Interviewer: How does a small helical binder cover exposed hydrophobic side chains when acidic groups lie right beside them? That is the problem at this largely loop-built site on a bacterial DUF59 domain-containing protein.

The target: MNERKIEMAGEHADEGPPRAEDPEAPGTSDFASADSQEDEERDSGLSPAMQIRDRIIGVLKTIYDPEIPVDIYELGLIYGVEVTDDGEAHITMTLTTPMCPVAETLPPEVEDKVRNVLGVTDVSLDLVWDPPWSVDMLSDAARLELNLM

The starting minibinder, 71 residues long: QSPLERYIREYNNLVAFYNIVFRYLERRIRAFAAAGDRAGLARARRKYRRALRRFRLYARALYESYLRAAQ

Co-folded model of the target and the binder:
């Protein structure tokens, strides 16, 4: 049962559904029976920069294309996310075409949302046109959602 | 690279993207029609017409940009 029923009024459909995989992977085999196998739990051994980077990517996956129900990360618009241990984030991104209607609104939205990520102290963003985006940059998840596979 | 080569590349990308948009919306239209969902059908048709207008607008803008660069 889910709140989706509340939104079956249509126009709001197609927000990316929650992916229920993480935190409840209650793998009892997380003991892996293999002693001292805290590797999965010790993913927190990621540097602060990598942890912040993962949070940034999570936020980017909440920002959607205005015409199709694909987030900008799965759409392949994000060319780079670089983060320092001090929380300085640099985003490199593109758009599907230089004439894209969102060219004036999407980069500021990305910058603003990334600035609000836990651990981020400063944000810079480069909107680039080289290499140009192409349909080959769609992720497999996006292709599946769009029924292109 | 020449202005013509850049125009062709950008136009082909625009077409490729909007073909994805049209294909998605065509599937939505067929699904709403099959379900008898008149409101959904009307919304999907409006989105299709809007996408077509946007495509034509941007294709024209690309062509005009090419003409300026080629002068």
């Amino acid at each position: 049962m889910n709140e989706r029923k509340i939104e079956m009024a249509g126009e709001h459909a197609d927000e990316g559904p929650p992916r229920a995989e993480d935190p409840e992977a209650p793998g009892t085999s997380d003991f892996a029976s293999a002693d001292s196998q805290e590797d999965e739990e010790r993913d927190s051994g990621l540097s602060p920069a990598m942890q912040i980077r993962d949070r940034i990517i999570g936020v980017l996956k909440t920002i959607y294309d205005p015409e199709i129900p694909v987030d900008i990360y799965e759409l392949g618009l994000i060319y780079g996310v670089e983060v320092t241990d001090d929380g300085e984030a640099h985003i490199t991104m593109t758009l599907t075409t230089p004439m894209c209607p969102v060219a004036e609104t999407l980069p500021p939205e990305v910058e603003d949302k990334v600035r609000n990520v836990l651990g981020v102290t400063d944000v810079s963003l480069d909107l680039v046109w080289d290499p140009p985006w192409s349909v080959d940059m769609l992720s497999d998840a996006a292709r599946l959602e769009l029924n292109l596979m | 690279q020449s202005p013509l080569e850049r125009y062709i590349r950008e136009y082909n990308n625009l077409v490729a993207f909007y073909n994805i948009v049209f294909r998605y919306l065509e599937r939505r239209i067929r699904a709403f029609a099959a379900a008898g969902d008149r409101a959904g059908l009307a919304r999907a048709r409006r989105k299709y017409r809007r996408a077509l207008r946007r495509f034509r607008l941007y294709a024209r803008a690309l062509y005009e940009s090419y003409l300026r660069a080629a002068q």

Designer: Every structure and effect here comes from computational prediction, not measurement. Binder helix 1 lies across the target's E67, I68 and W133, while helix 2 covers its M99 and P101. Each trial edits the incumbent, the best binder so far.

Interviewer: Take R27M. In helix 1, R27 hydrogen-bonds to the backbone of target L146.

Designer: It is predicted to be tolerated, with no gain, so R27 stays. Methionine rests against target N147 and the pose adjusts, suggesting that the hydrogen bond is dispensable.

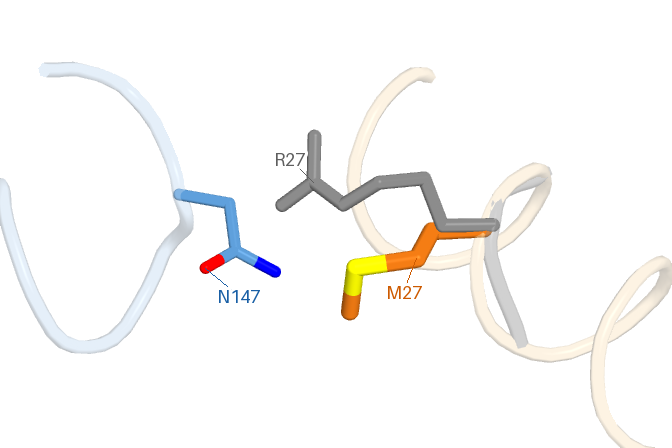
R27M beside target N147, with the old side chain gray, the new one orange and target residues blue. Throughout, dashed lines are the polar contacts of just the one model drawn; the text goes by what most predictions agree on, which may be fewer bonds.

Interviewer: What about F17E? That helix 1 ring touches target I68, T96 and W133.

Designer: The variant is a far poorer predicted binder and is dropped. No reliable placement emerges. Glutamate probably fails by removing a hydrophobic ring and bringing negative charge near target D65 and E67.

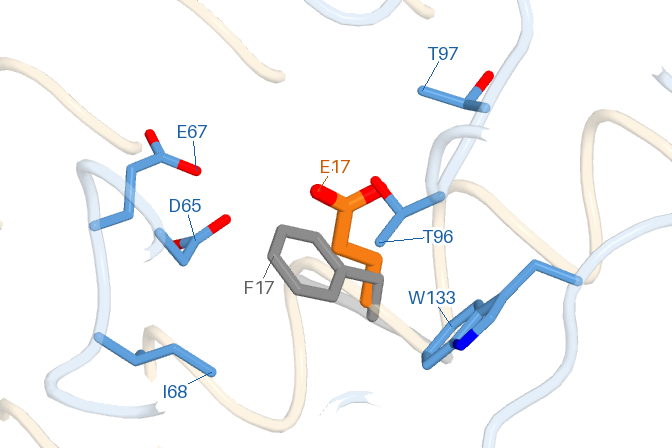
F17E with target D65, E67, I68, T96, T97 and W133.

Interviewer: And N13V? N13, in helix 1, hydrogen-bonds to the backbone of target W133 and touches S134.

Designer: This gives a far better predicted binder, the new incumbent. Valine sits against target T96 and W133, and in the shifted pose binder R9, F17 and Y24 pick up contacts. A compact nonpolar group seems to suit this spot better than an amide.

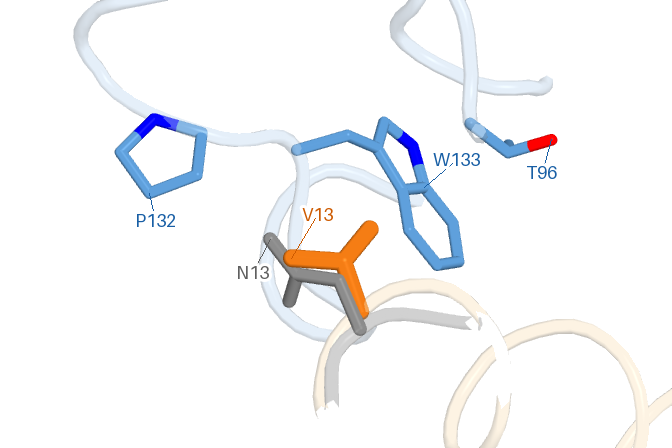
N13V with target T96, P132 and W133.

Interviewer: N19T alters a helix 1 residue with no lasting target contact. What happens?

Designer: Predicted binding is essentially unchanged, and the incumbent stands. Threonine finds no steady partner either.

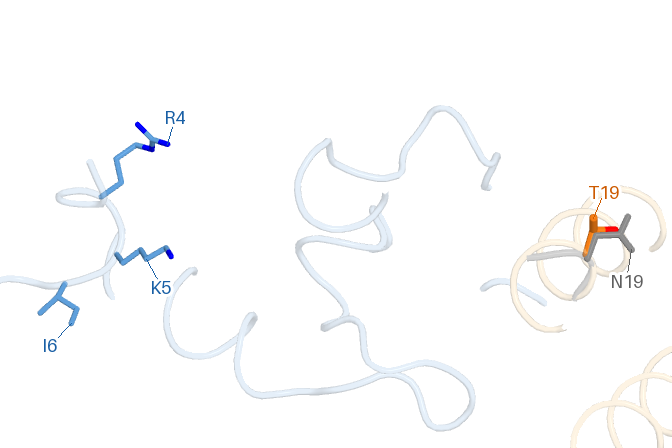
N19T with target R4, K5 and I6.

Interviewer: E26K reverses a charge on helix 1, again without a stable contact.

Designer: The reversal is predicted to be neutral and is not kept. Lysine also stays unengaged, so the charge here appears to matter little.

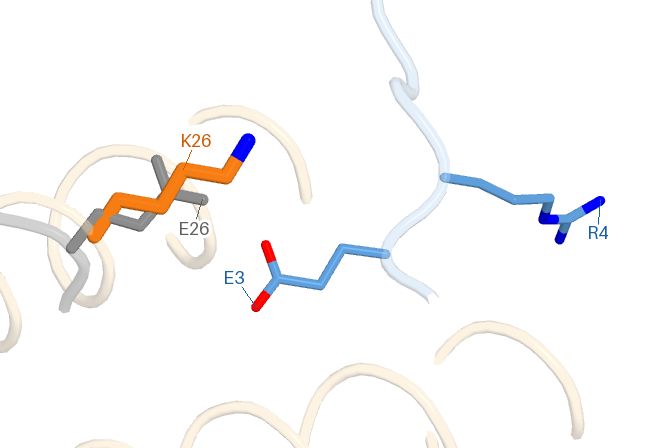
E26K with target E3 and R4.

Interviewer: How does Y24K fare? This helix 1 tyrosine lies against target I68, P69 and L146.

Designer: It is predicted to be severely damaging, so tyrosine stays. The complex has no dependable geometry. A flexible, charged chain is presumably a poor cover for those nonpolar residues.

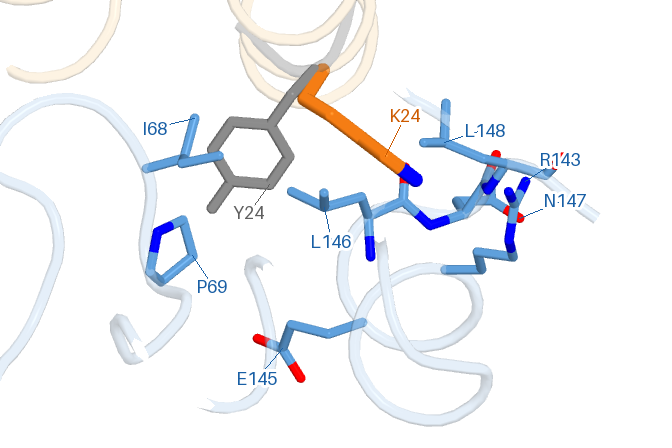
Y24K with nearby target residues, including I68, P69 and L146.

Interviewer: Consider R23L, where the helix 1 arginine leans on target L148.

Designer: The prediction is about level, leaving the incumbent in place. Leucine touches L148 too, so the contact probably needs only a stretch of hydrocarbon.

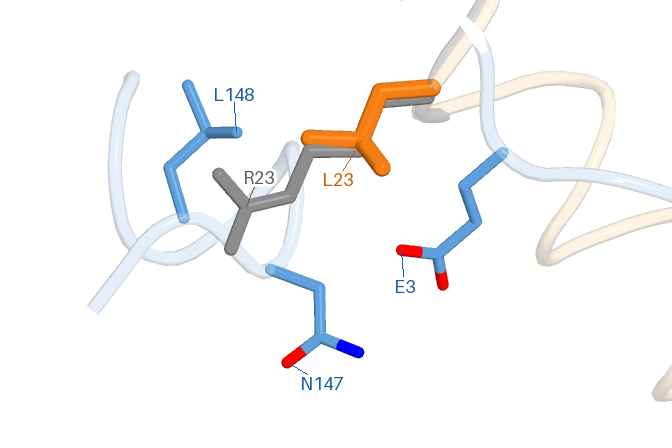
R23L with target E3, N147 and L148.

Interviewer: F17Y adds a hydroxyl to a ring now touching target D65, E67, I68, L75, T96 and W133.

Designer: That is predicted to be advantageous and joins the incumbent. Tyrosine hydrogen-bonds to target D65 and keeps E67, T96 and W133, adding T97 but releasing I68 and L75. It likely succeeds by preserving the ring while offering the carboxylate a donor, which glutamate cannot do.

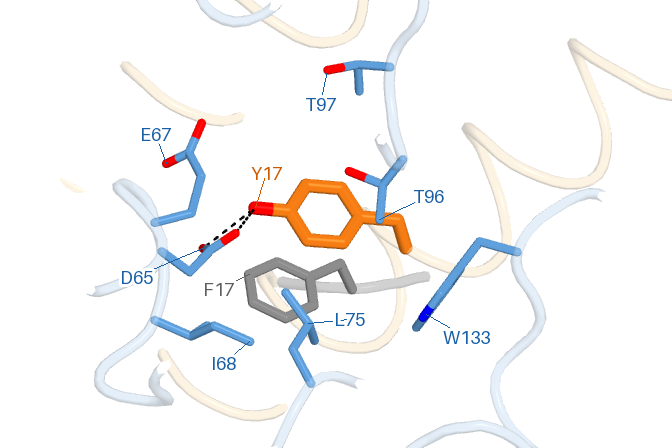
F17Y with nearby target residues, including D65, T96 and W133.

Interviewer: What of R45V, in helix 2, where arginine has no regular target partner?

Designer: It is predicted to make little difference and is set aside. Valine is likewise away from the interface.

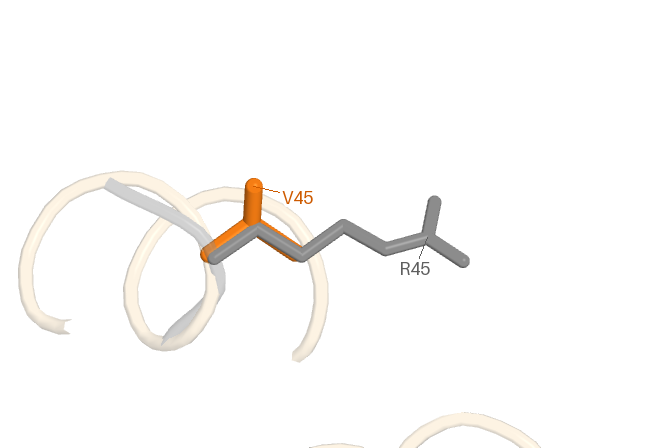
R45V, with no target residue close enough to draw.

Interviewer: V21I enlarges a helix 1 side chain that meets target E67 and I68.

Designer: The result is a poorer predicted binder, so valine remains. Isoleucine has the same partners, but binder Y24 loses target I68, while binder Y58 gains M99. The extra carbon may nudge the helix out of a close fit.

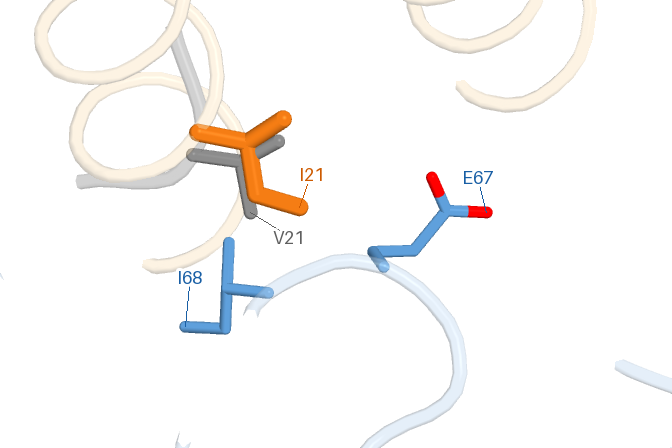
V21I with target E67 and I68.

Interviewer: K47A/A61F changes helix 2, where K47 touches target E15 and A61 touches M99.

Designer: The pair is predicted to be tolerated but is not adopted. Alanine gives up E15, and phenylalanine keeps M99. There seems to be room for a ring, though opposing effects could be cancelling.

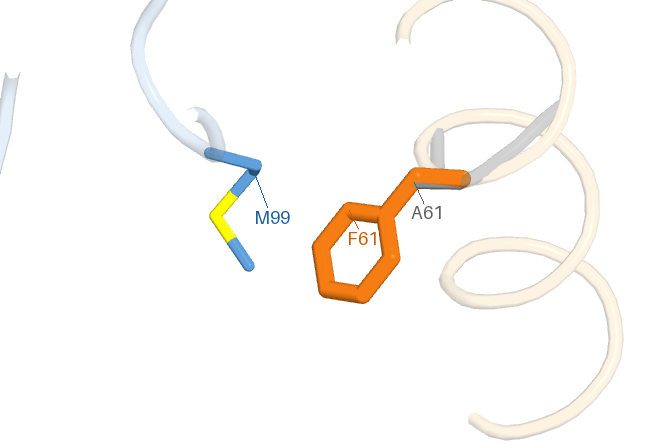
A61F with target M99.

Interviewer: And Y24F/R50Y? Y24 covers target I68, P69 and L146, while R50 in helix 2 holds nothing steadily.

Designer: Predicted binding hardly moves, and neither edit is kept. Phenylalanine retains those partners and Y50 finds none, which suggests that position 24 uses its ring more than its hydroxyl.

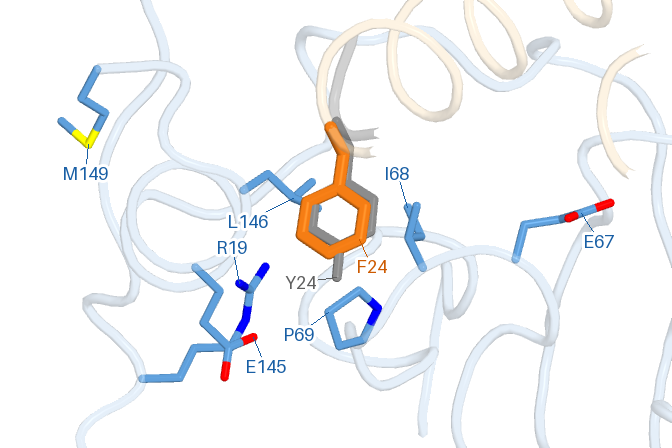
Y24F with nearby target residues, including I68, P69 and L146.

Interviewer: Take L25K/S65R. L25 in helix 1 has no persistent contact, and S65 in helix 2 only grazes target M99.

Designer: Together they make a better predicted binder, and both are carried forward. K25 forms a salt bridge with target E67 and a hydrogen bond to its backbone. R65 lies against target M99, while binder Y58 and L62 gain M99 and P98 respectively. Charge pairing and fuller coverage are both plausible causes, and this trial cannot separate them.

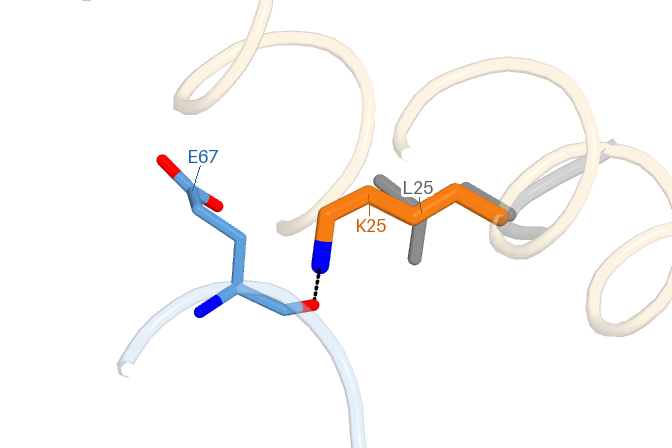
L25K with target E67.

Interviewer: What does I20L do? I20, in helix 1, contacts target V135 and L148.

Designer: It is predicted to be tolerated, without displacing the incumbent. Leucine reaches target W133, V135, L138 and L146, but binder Y18 loses E67 and Y24 loses L146. The gains and losses may offset each other.

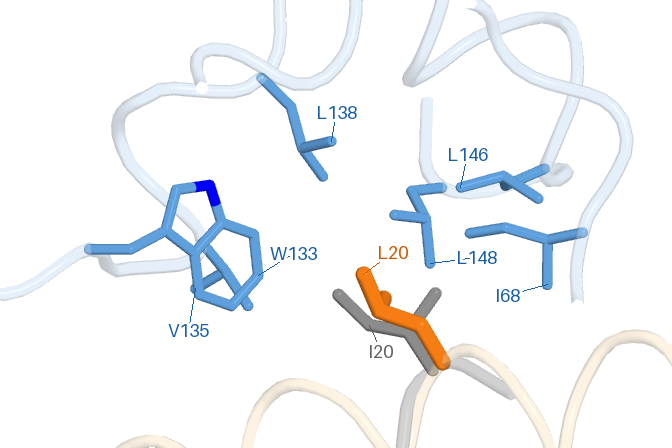
I20L with nearby target residues, including W133, V135, L138 and L146.

Interviewer: And I20K, replacing that same isoleucine beside target V135 and L148?

Designer: This is a far poorer predicted binder and is discarded. The prediction settles on no trustworthy arrangement. The patch accepts either branched hydrocarbon, so burying a charge is the likely problem.

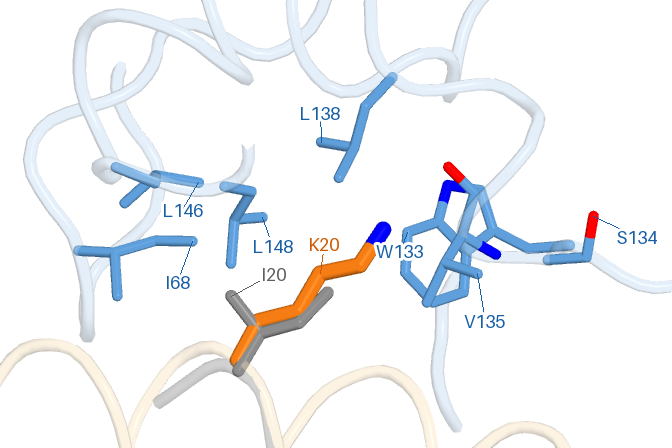
I20K with nearby target residues, including V135, L138 and L148.

Interviewer: Y24M/R43Y replaces the ring on target I68, P69 and L146, plus a helix 2 arginine lacking a steady partner.

Designer: The combination is predicted to be damaging and is not kept. M24 holds P69 and L146 but loses I68, and Y43 touches target E15. Binder Y17 and I20 move onto I68, away from W133 and V135, and K25 loses its backbone hydrogen bond. A preference for a ring at 24 would fit the lysine and phenylalanine results, but R43Y may contribute.

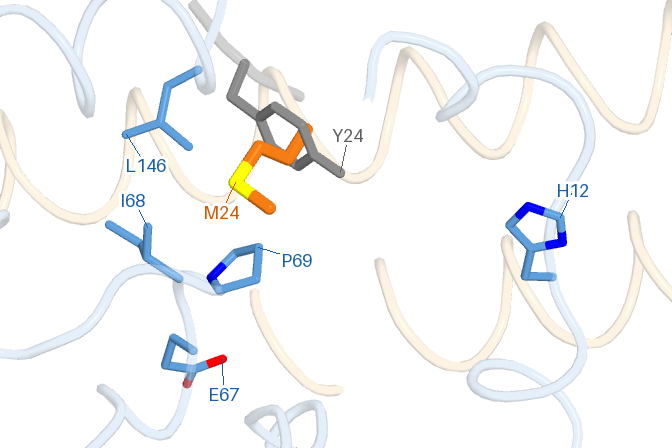
Y24M with target H12, E67, I68, P69 and L146.

Interviewer: How about R9D/I20L? R9, in helix 1, forms a salt bridge with target D130 and touches P132. I20 meets target V135 and L148.

Designer: The predicted effect is neutral, so the incumbent holds. D9 keeps P132 without the salt bridge, and L20 contacts target I68, W133, L138 and L146. Since I20L alone is also neutral, that bridge appears to contribute little.

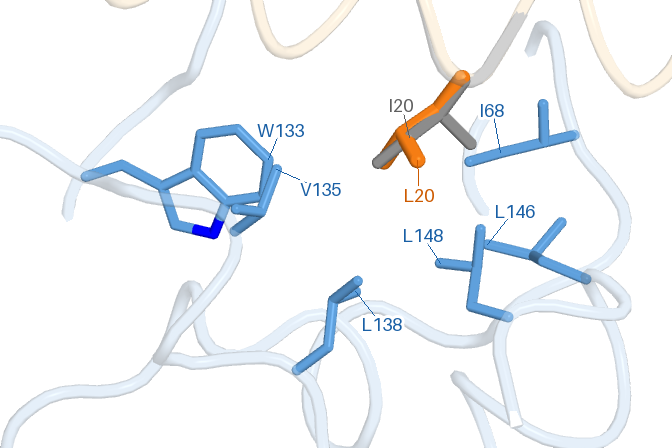
I20L with nearby target residues, including I68, W133, L138 and L146.

Interviewer: V13M/K25Y changes the valine against target T96 and W133, and the lysine paired with E67.

Designer: They are predicted to be heavily damaging, and both are dropped. M13 touches target P98 and P132 instead. Y25 keeps the backbone hydrogen bond but cannot form the salt bridge, and binder R9, I20 and Y58 lose contacts. Excess length at 13, lost charge at 25, or both could be responsible.

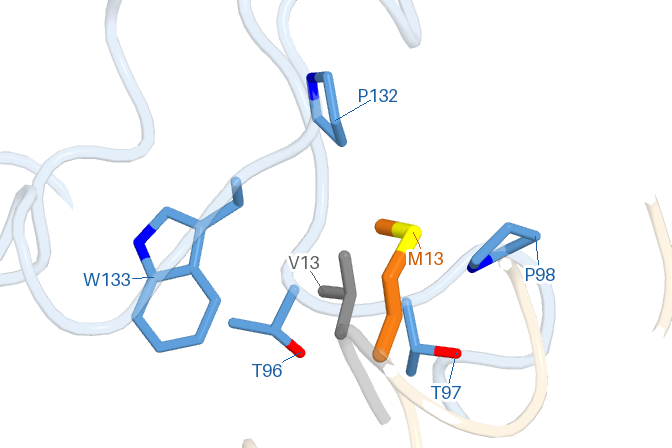
V13M with target T96, T97, P98, P132 and W133.

Interviewer: And R28K, at a helix 1 position with no sustained target contact?

Designer: It is predicted to be tolerated, with no benefit, so arginine stays. Lysine keeps the charge and is equally unengaged.

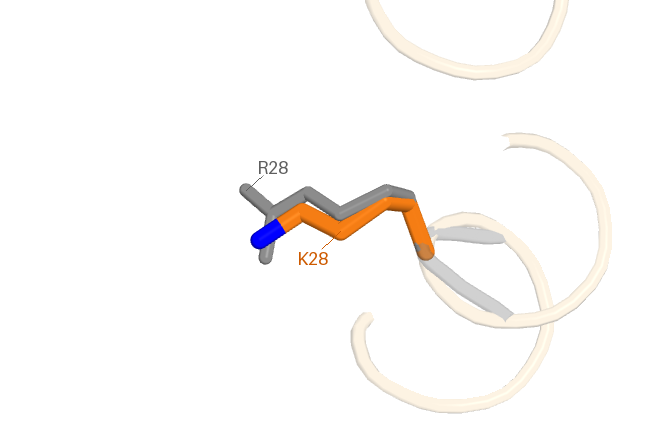
R28K, with no target residue near enough to show.

Interviewer: Which design comes out best overall?

Designer: The one carrying N13V/F17Y/L25K/S65R. It is a far better predicted binder than the start, with a confidently modelled interface.

Its sequence: QSPLERYIREYNVLVAYYNIVFRYKERRIRAFAAAGDRAGLARARRKYRRALRRFRLYARALYERYLRAAQ

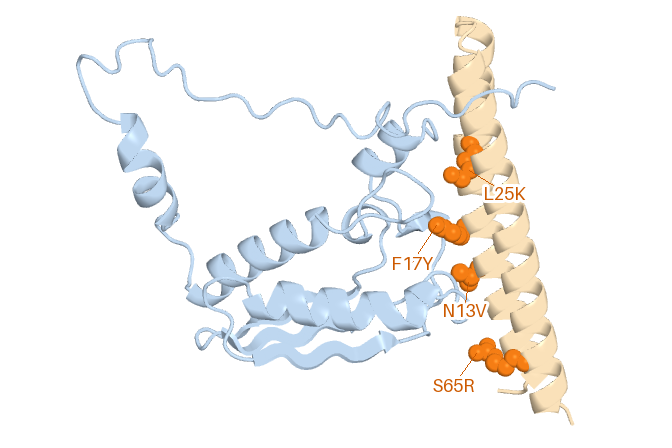
The final complex, with the target pale blue, the binder pale orange and side chains that differ from the start as orange spheres.

Interviewer: So what does this target want from a binder?

Designer: The predictions favor a closely fitted, mostly nonpolar face on helix 1. That means compact valines at 13, against target T96 and W133, and at 21, against E67 and I68. It also means isoleucine or leucine at 20, near target V135, and an aromatic ring at 24, over I68, P69 and L146. At 17 they favor tyrosine, which combines a ring with a donor for target D65.

Around that core, binder Y18, K25 and R54 give target E67 polar partners, while Y58, A61, L62 and R65 cover the target's P98 to P101 stretch. K25 and R65 are supported only as a pair. The predictions argue against glutamate at 17, lysine at 20 or 24, and extra bulk at 21, and they show no gain from single edits at positions that stay clear of the target.